The target, a four helix bundle protein from the Bacteroidota/Chlorobiota group, posed a problem of mixed chemistry. Its binding site set greasy side chains and small alanines among lysines and arginines, so a partner had to cover nonpolar surface while accommodating positive charge. Every structure and binding outcome described here was predicted by computation, and none was measured.

Target sequence: MDKYEMQKRLMNLVIAVIRLTKGFPISQESKVIAYQIIKSATSTAANYRAACRAKSARDFIAKMGIVEEEADETELWLELVKAINLAREEEVGPLLKEVSEIIAITVASIKTSRKTLR

Starting binder, a 73-residue minibinder with two helices: GESSSSEAFEDLLDAAEELIAARARLDELNSEEEDEDDGDDEDFIEEYAEAARAYAEAQEEFEKDFEEWFSSN

Each mutant was made from the best design so far, the incumbent, and compared with it. Substitutions always refer to the binder.

## Mutant 1: R25Y/N73R

Binder R25 had no stable target contact, and the terminal N73 only grazed target K22 and I26. Under R25Y/N73R, predicted affinity moved upward, and this mutant became the incumbent. Y25 made no stable contact either, but R73 packed against target K22 and hydrogen-bonded to the backbone of T21, K22 and F24. Arginine can reach the exposed carbonyls at a helix end, which probably explained the gain, although it was not tested alone.

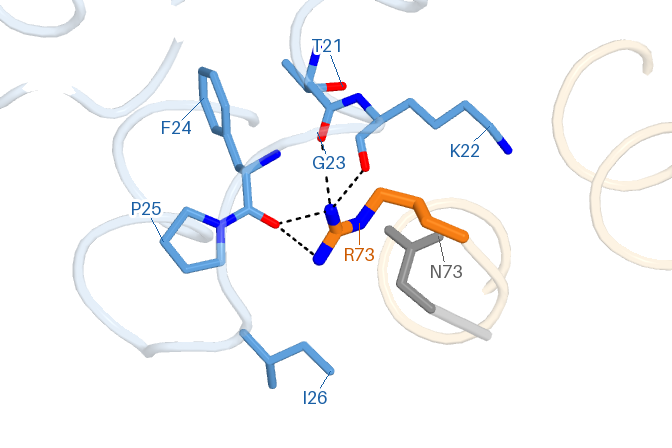
N73R beside target T21, K22 and F24, with the old side chain gray, the new one orange and target residues blue. Only one of the repeated predictions is pictured each time, with dashes for its possible hydrogen bonds; the text goes by what most predictions agree on, which may be fewer bonds.

## Mutant 2: E63N/F70K

In the second helix, E63 hydrogen-bonded to target Y35, and F70 rested on target S30, K31 and A34. The predicted outcome was a large loss, and the complex could not be modelled confidently. Lysine probably suited a nonpolar patch beside target K31 poorly, and the shorter asparagine may have fallen short of Y35.

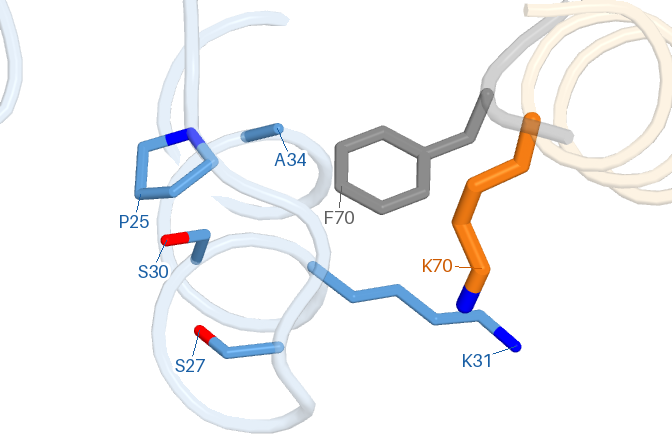
F70K laid onto the earlier pose, near target S30, K31 and A34.

## Mutant 3: L13V/A24S

In the first helix, L13 packed against target I15, while A24 lightly touched target A46, R49 and A50. The variant was predicted to be a far better binder and replaced the incumbent. V13 kept the I15 contact, and S24 packed on target A46 and hydrogen-bonded to the A50 backbone. Either the trimmer side chain or the added hydroxyl could have improved the fit.

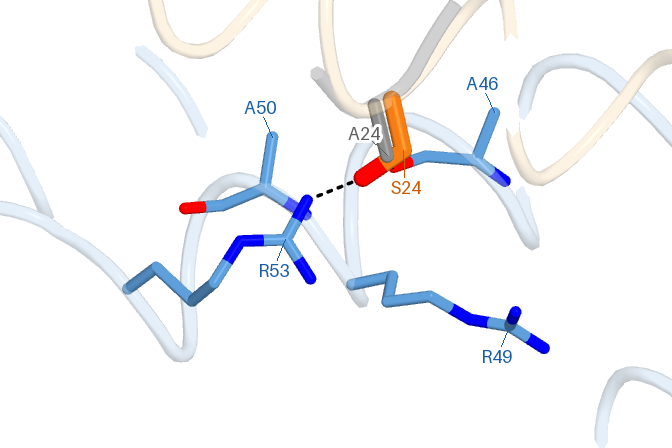
A24S among target A46, R49, A50 and R53.

## Mutant 4: E7R/D35E

Neither E7 nor D35 held a stable target contact in the incumbent. After E7R/D35E, the binder was expected to bind about as before, so neither substitution was kept. The new residues also stayed unengaged, consistent with the neutral result.

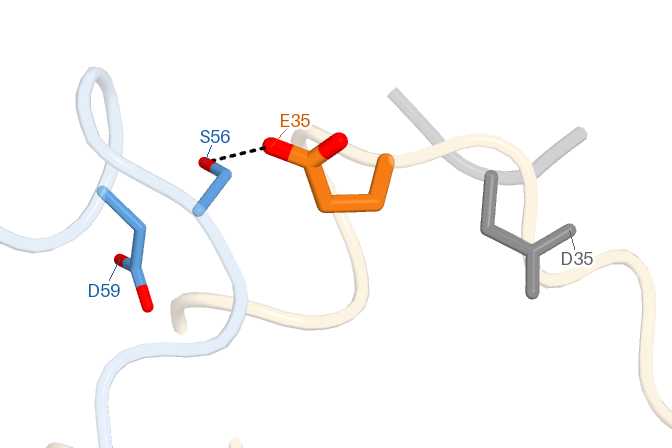
D35E near target S56 and D59.

## Mutant 5: F9Y/Q59L

Binder F9 lay against target I18 and R19, and Q59 brushed target Y35 and K39. Predicted affinity fell. L59 remained peripheral, but Y9 kept only I18, and nearby binder V13 lost target I15. The added hydroxyl may have unsettled this end of the helix.

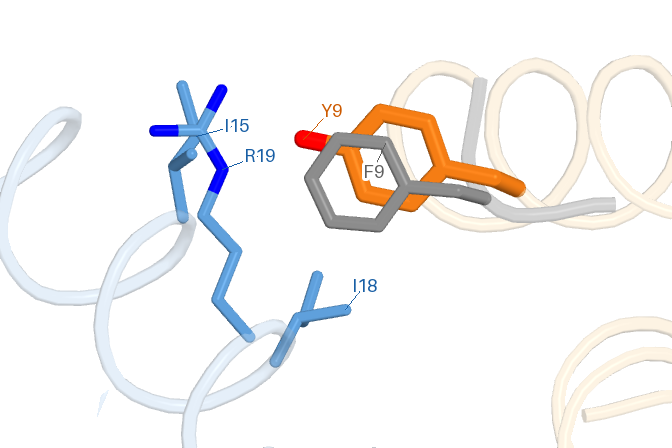
F9Y beside target I15, I18 and R19.

## Mutant 6: E17G/I20A

Binder E17 packed on target M11, and I20 covered target T42, A45, A46 and R49. The result was a large predicted loss, with no reliable bound structure. Both substitutions removed packing atoms from the middle of the interface, and glycine probably weakened the helix as well.

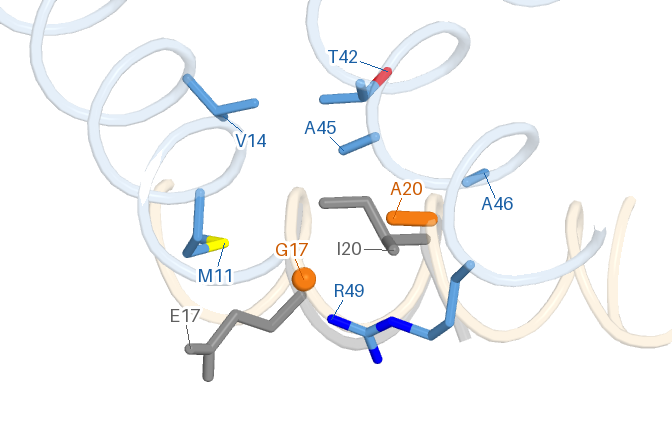
E17G/I20A laid onto the earlier pose, facing target M11, T42, A45, A46 and R49.

## Mutant 7: N30M/E33M/F62L/E63A

Binder N30 skimmed target K63, and E33 hydrogen-bonded to target S56. F62 packed on target Y35, I38 and K39, and E63 bonded to Y35. This variant was modelled as a worse binder than the incumbent. Neither methionine nor L62 found a stable contact, and A63 hardly reached Y35. Losing the hold around that tyrosine was a plausible cause.

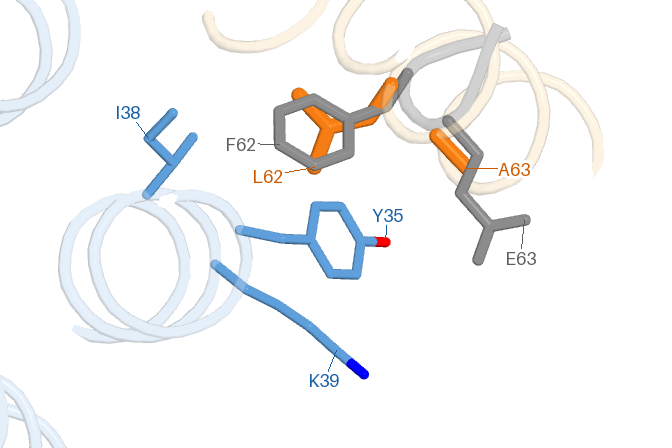
F62L/E63A opposite target Y35, I38 and K39.

## Mutant 8: E17Y/I20M

Here E17, on target M11, and I20, on the patch around target A46, received bulkier or longer side chains. The binder was predicted to bind much more loosely, and its placement was uncertain. Since shrinking this pair had also fared badly, the site appeared to demand a particular shape.

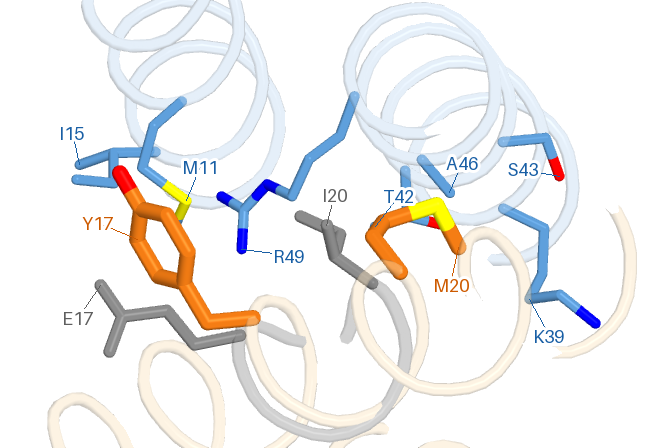
E17Y/I20M laid onto the earlier pose, near target M11, T42, A46 and R49.

## Mutant 9: L19F/E28I

Binder L19 packed on target K39, and E28 formed a salt bridge with target R53. Computed affinity hardly moved, and the incumbent stayed. F19 added target T42, while I28 packed on target A50 and R53. New nonpolar contact may have offset the lost charge pair.

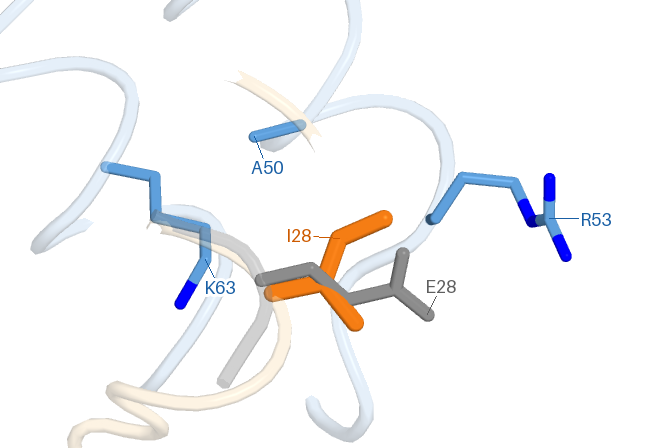
E28I near target A50, R53 and K63.

## Mutant 10: F9M/V13M

Binder F9 and V13 together covered target I15, I18 and R19. The predicted effect on engagement was a severe loss, leaving no trustworthy model of the complex. Methionine preserved hydrophobicity, but its flexible chain probably reproduced neither the flat ring nor the compact branch.

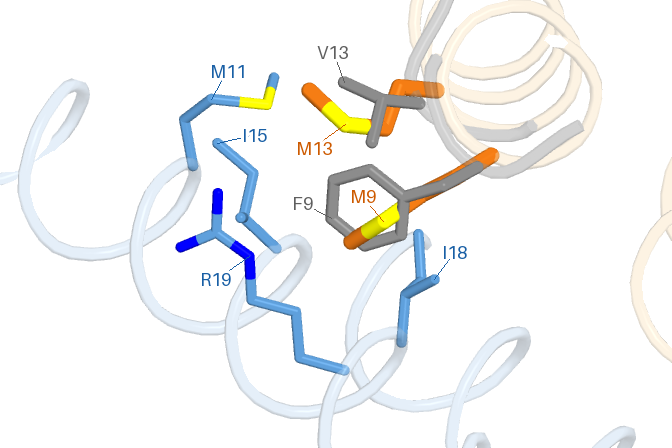
F9M/V13M beside target M11, I15, I18 and R19.

## Mutant 11: A16R/F62V

Binder A16 sat just within reach of target V14 and T42, and F62 lay on target Y35, I38 and K39. The variant was predicted to be far weaker than the incumbent and had no dependable docked structure. Arginine may have crowded a narrow space, while valine, like leucine earlier, was probably too small to replace the ring.

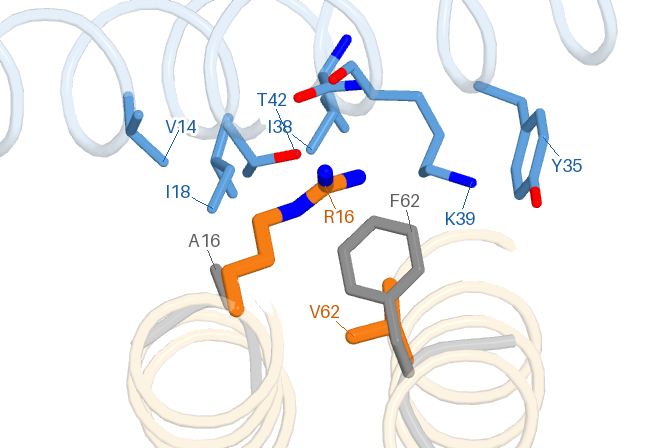
A16R/F62V laid onto the earlier pose, near target V14, Y35, I38 and T42.

## Mutant 12: E17F/I20S/E63K

The replaced residues had engaged target M11 (E17), the patch around target A46 (I20) and target Y35 (E63). After these substitutions, modelled binding was much looser. The binder shifted, with F17 taking over target T42, A45 and A46 and S20 moving to target S43. K63 lost the Y35 hydrogen bond, and packing on target I15, I18 and R19 was partly lost. Filling the patch from another position apparently pulled the helix out of register.

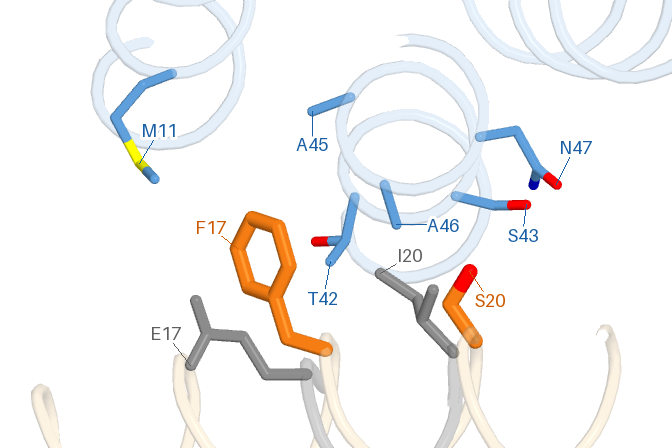
E17F/I20S with the old binder laid onto the new pose, near target M11, T42, S43 and A46.

## Mutant 13: V13A/I20V/W69Y

Binder V13 touched target I15, and I20 covered the A46 patch. W69 packed on target I18 and K22 and hydrogen-bonded to T21. Predicted affinity dropped sharply. Y69 kept these partners and added backbone hydrogen bonds, but A13 lost target I15 and V20 lost target T42 and A45. The smaller aliphatic residues were therefore the likelier cause.

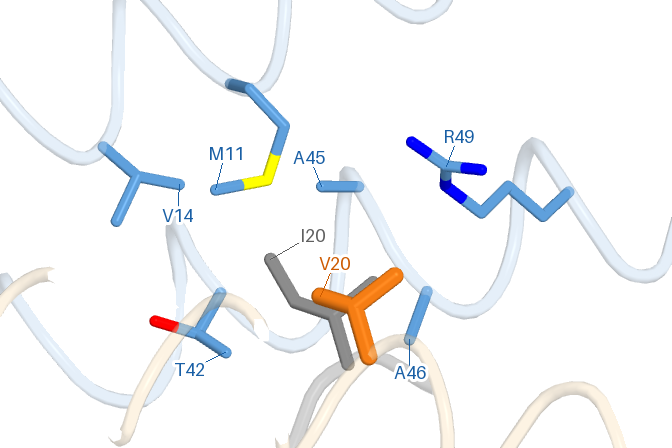
I20V among target M11, T42, A45, A46 and R49.

## Mutant 14: L12M/E28K/E67M

Binder L12 packed on target I18, while E28 and E67 formed salt bridges with target R53 and K31, respectively. The computed outcome was a loss. M12 retained I18 and M67 packed on K31, but both bridges disappeared and K28 scarcely touched R53. Unlike the earlier isoleucine, lysine probably repelled that arginine and supplied little packing in return.

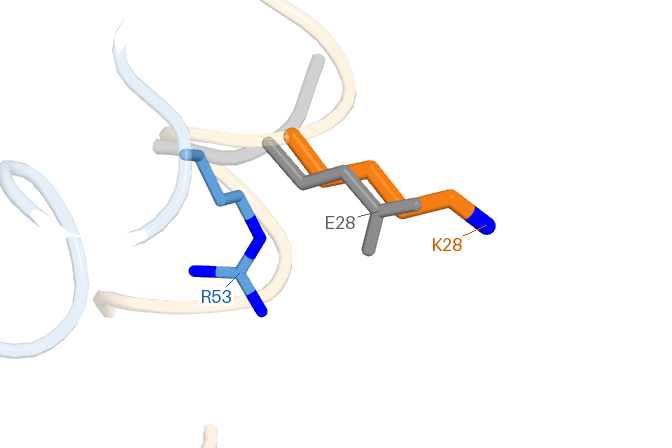
E28K near target R53, with the old binder laid onto the new pose.

## Mutant 15: D27L/E33A/F70W

Binder D27 and E33 hydrogen-bonded to target N47 and S56, respectively, and F70 lay on target S30, K31 and A34. This variant was predicted to bind better and became the incumbent. A33 had no stable contact, but L27 packed on target N47 and A50, and W70 extended the old ring's coverage to target F24. Broader nonpolar contact seemingly outweighed the lost hydrogen bonds.

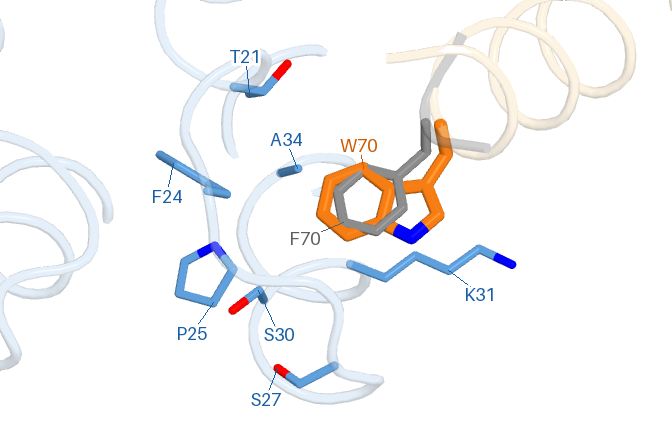
F70W among target F24, S30, K31 and A34.

## Mutant 16: A21I/R23T/S24A/D35E

Binder A21 grazed target R49, R23 packed on target A46, and D35 was unengaged. S24 touched target R49 and bonded to the A50 backbone. With these substitutions, the binder was expected to bind tighter, and all were kept. I21 and T23 retained the old contacts, A24 packed on target R49 and A50, and E35 reached target K55 and S56. D35E had made no contact in mutant 4, so any benefit probably depended on its neighbors. The return to alanine suggested that the serine hydrogen bond was dispensable.

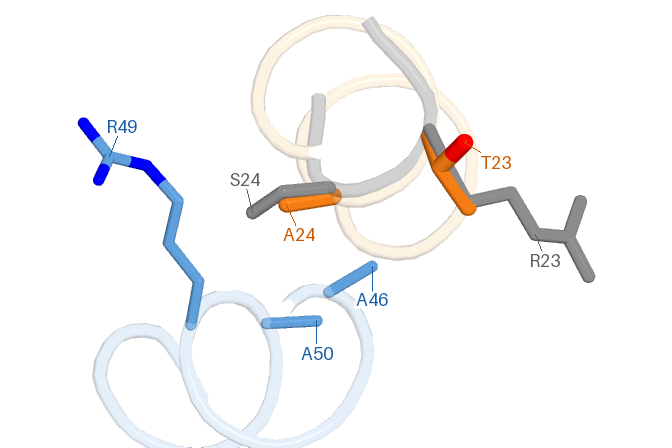
R23T/S24A against target A46, R49 and A50.

## The resulting design

Mutant 16 was the best overall, with a confidently modelled interface and far better predicted binding than the start. It carried L13V, A21I, R23T, R25Y, D27L, E33A, D35E, F70W and N73R.

Final sequence: GESSSSEAFEDLVDAAEELIIATAYLLELNSEAEEEDDGDDEDFIEEYAEAARAYAEAQEEFEKDFEEWWSSR

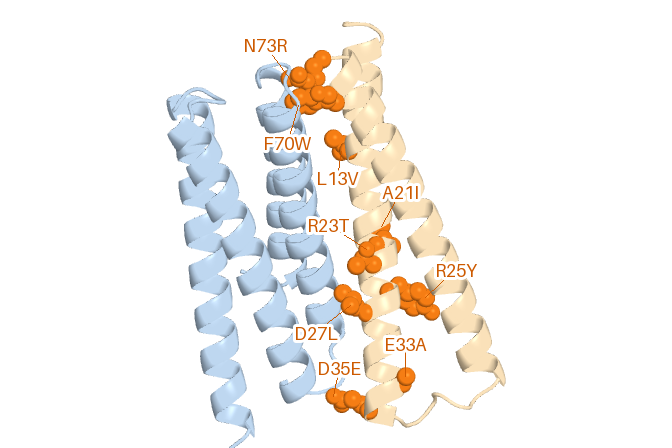
The final complex, with the target pale blue, the binder pale orange and side chains that differ from the start as orange spheres.

Because substitutions came in groups, preferences at single positions remained inferences. On the first helix, the predictions favored close-fitting nonpolar residues: F9, L12 and V13 against target I15 and I18, and L27 against target A50. Small residues suited positions 16 and 24. Binder I20 on target T42, A45 and A46 appeared central, since every mutant that replaced it, with or without its neighbor E17, fared far worse.

On the second helix, they favored aromatic rings: F62 against target Y35 and I38, F66 against A34 and I38, W69 against I18 and K22, and W70 reaching F24. Around this core, they favored binder glutamates at 28, 63 and 67 facing target R53, Y35 and K31, and R73 bonding to the backbone near target K22. They disfavored shrinking the core residues, exchanging shaped side chains for methionine, crowding position 16, and placing lysine opposite the target's own positive charges.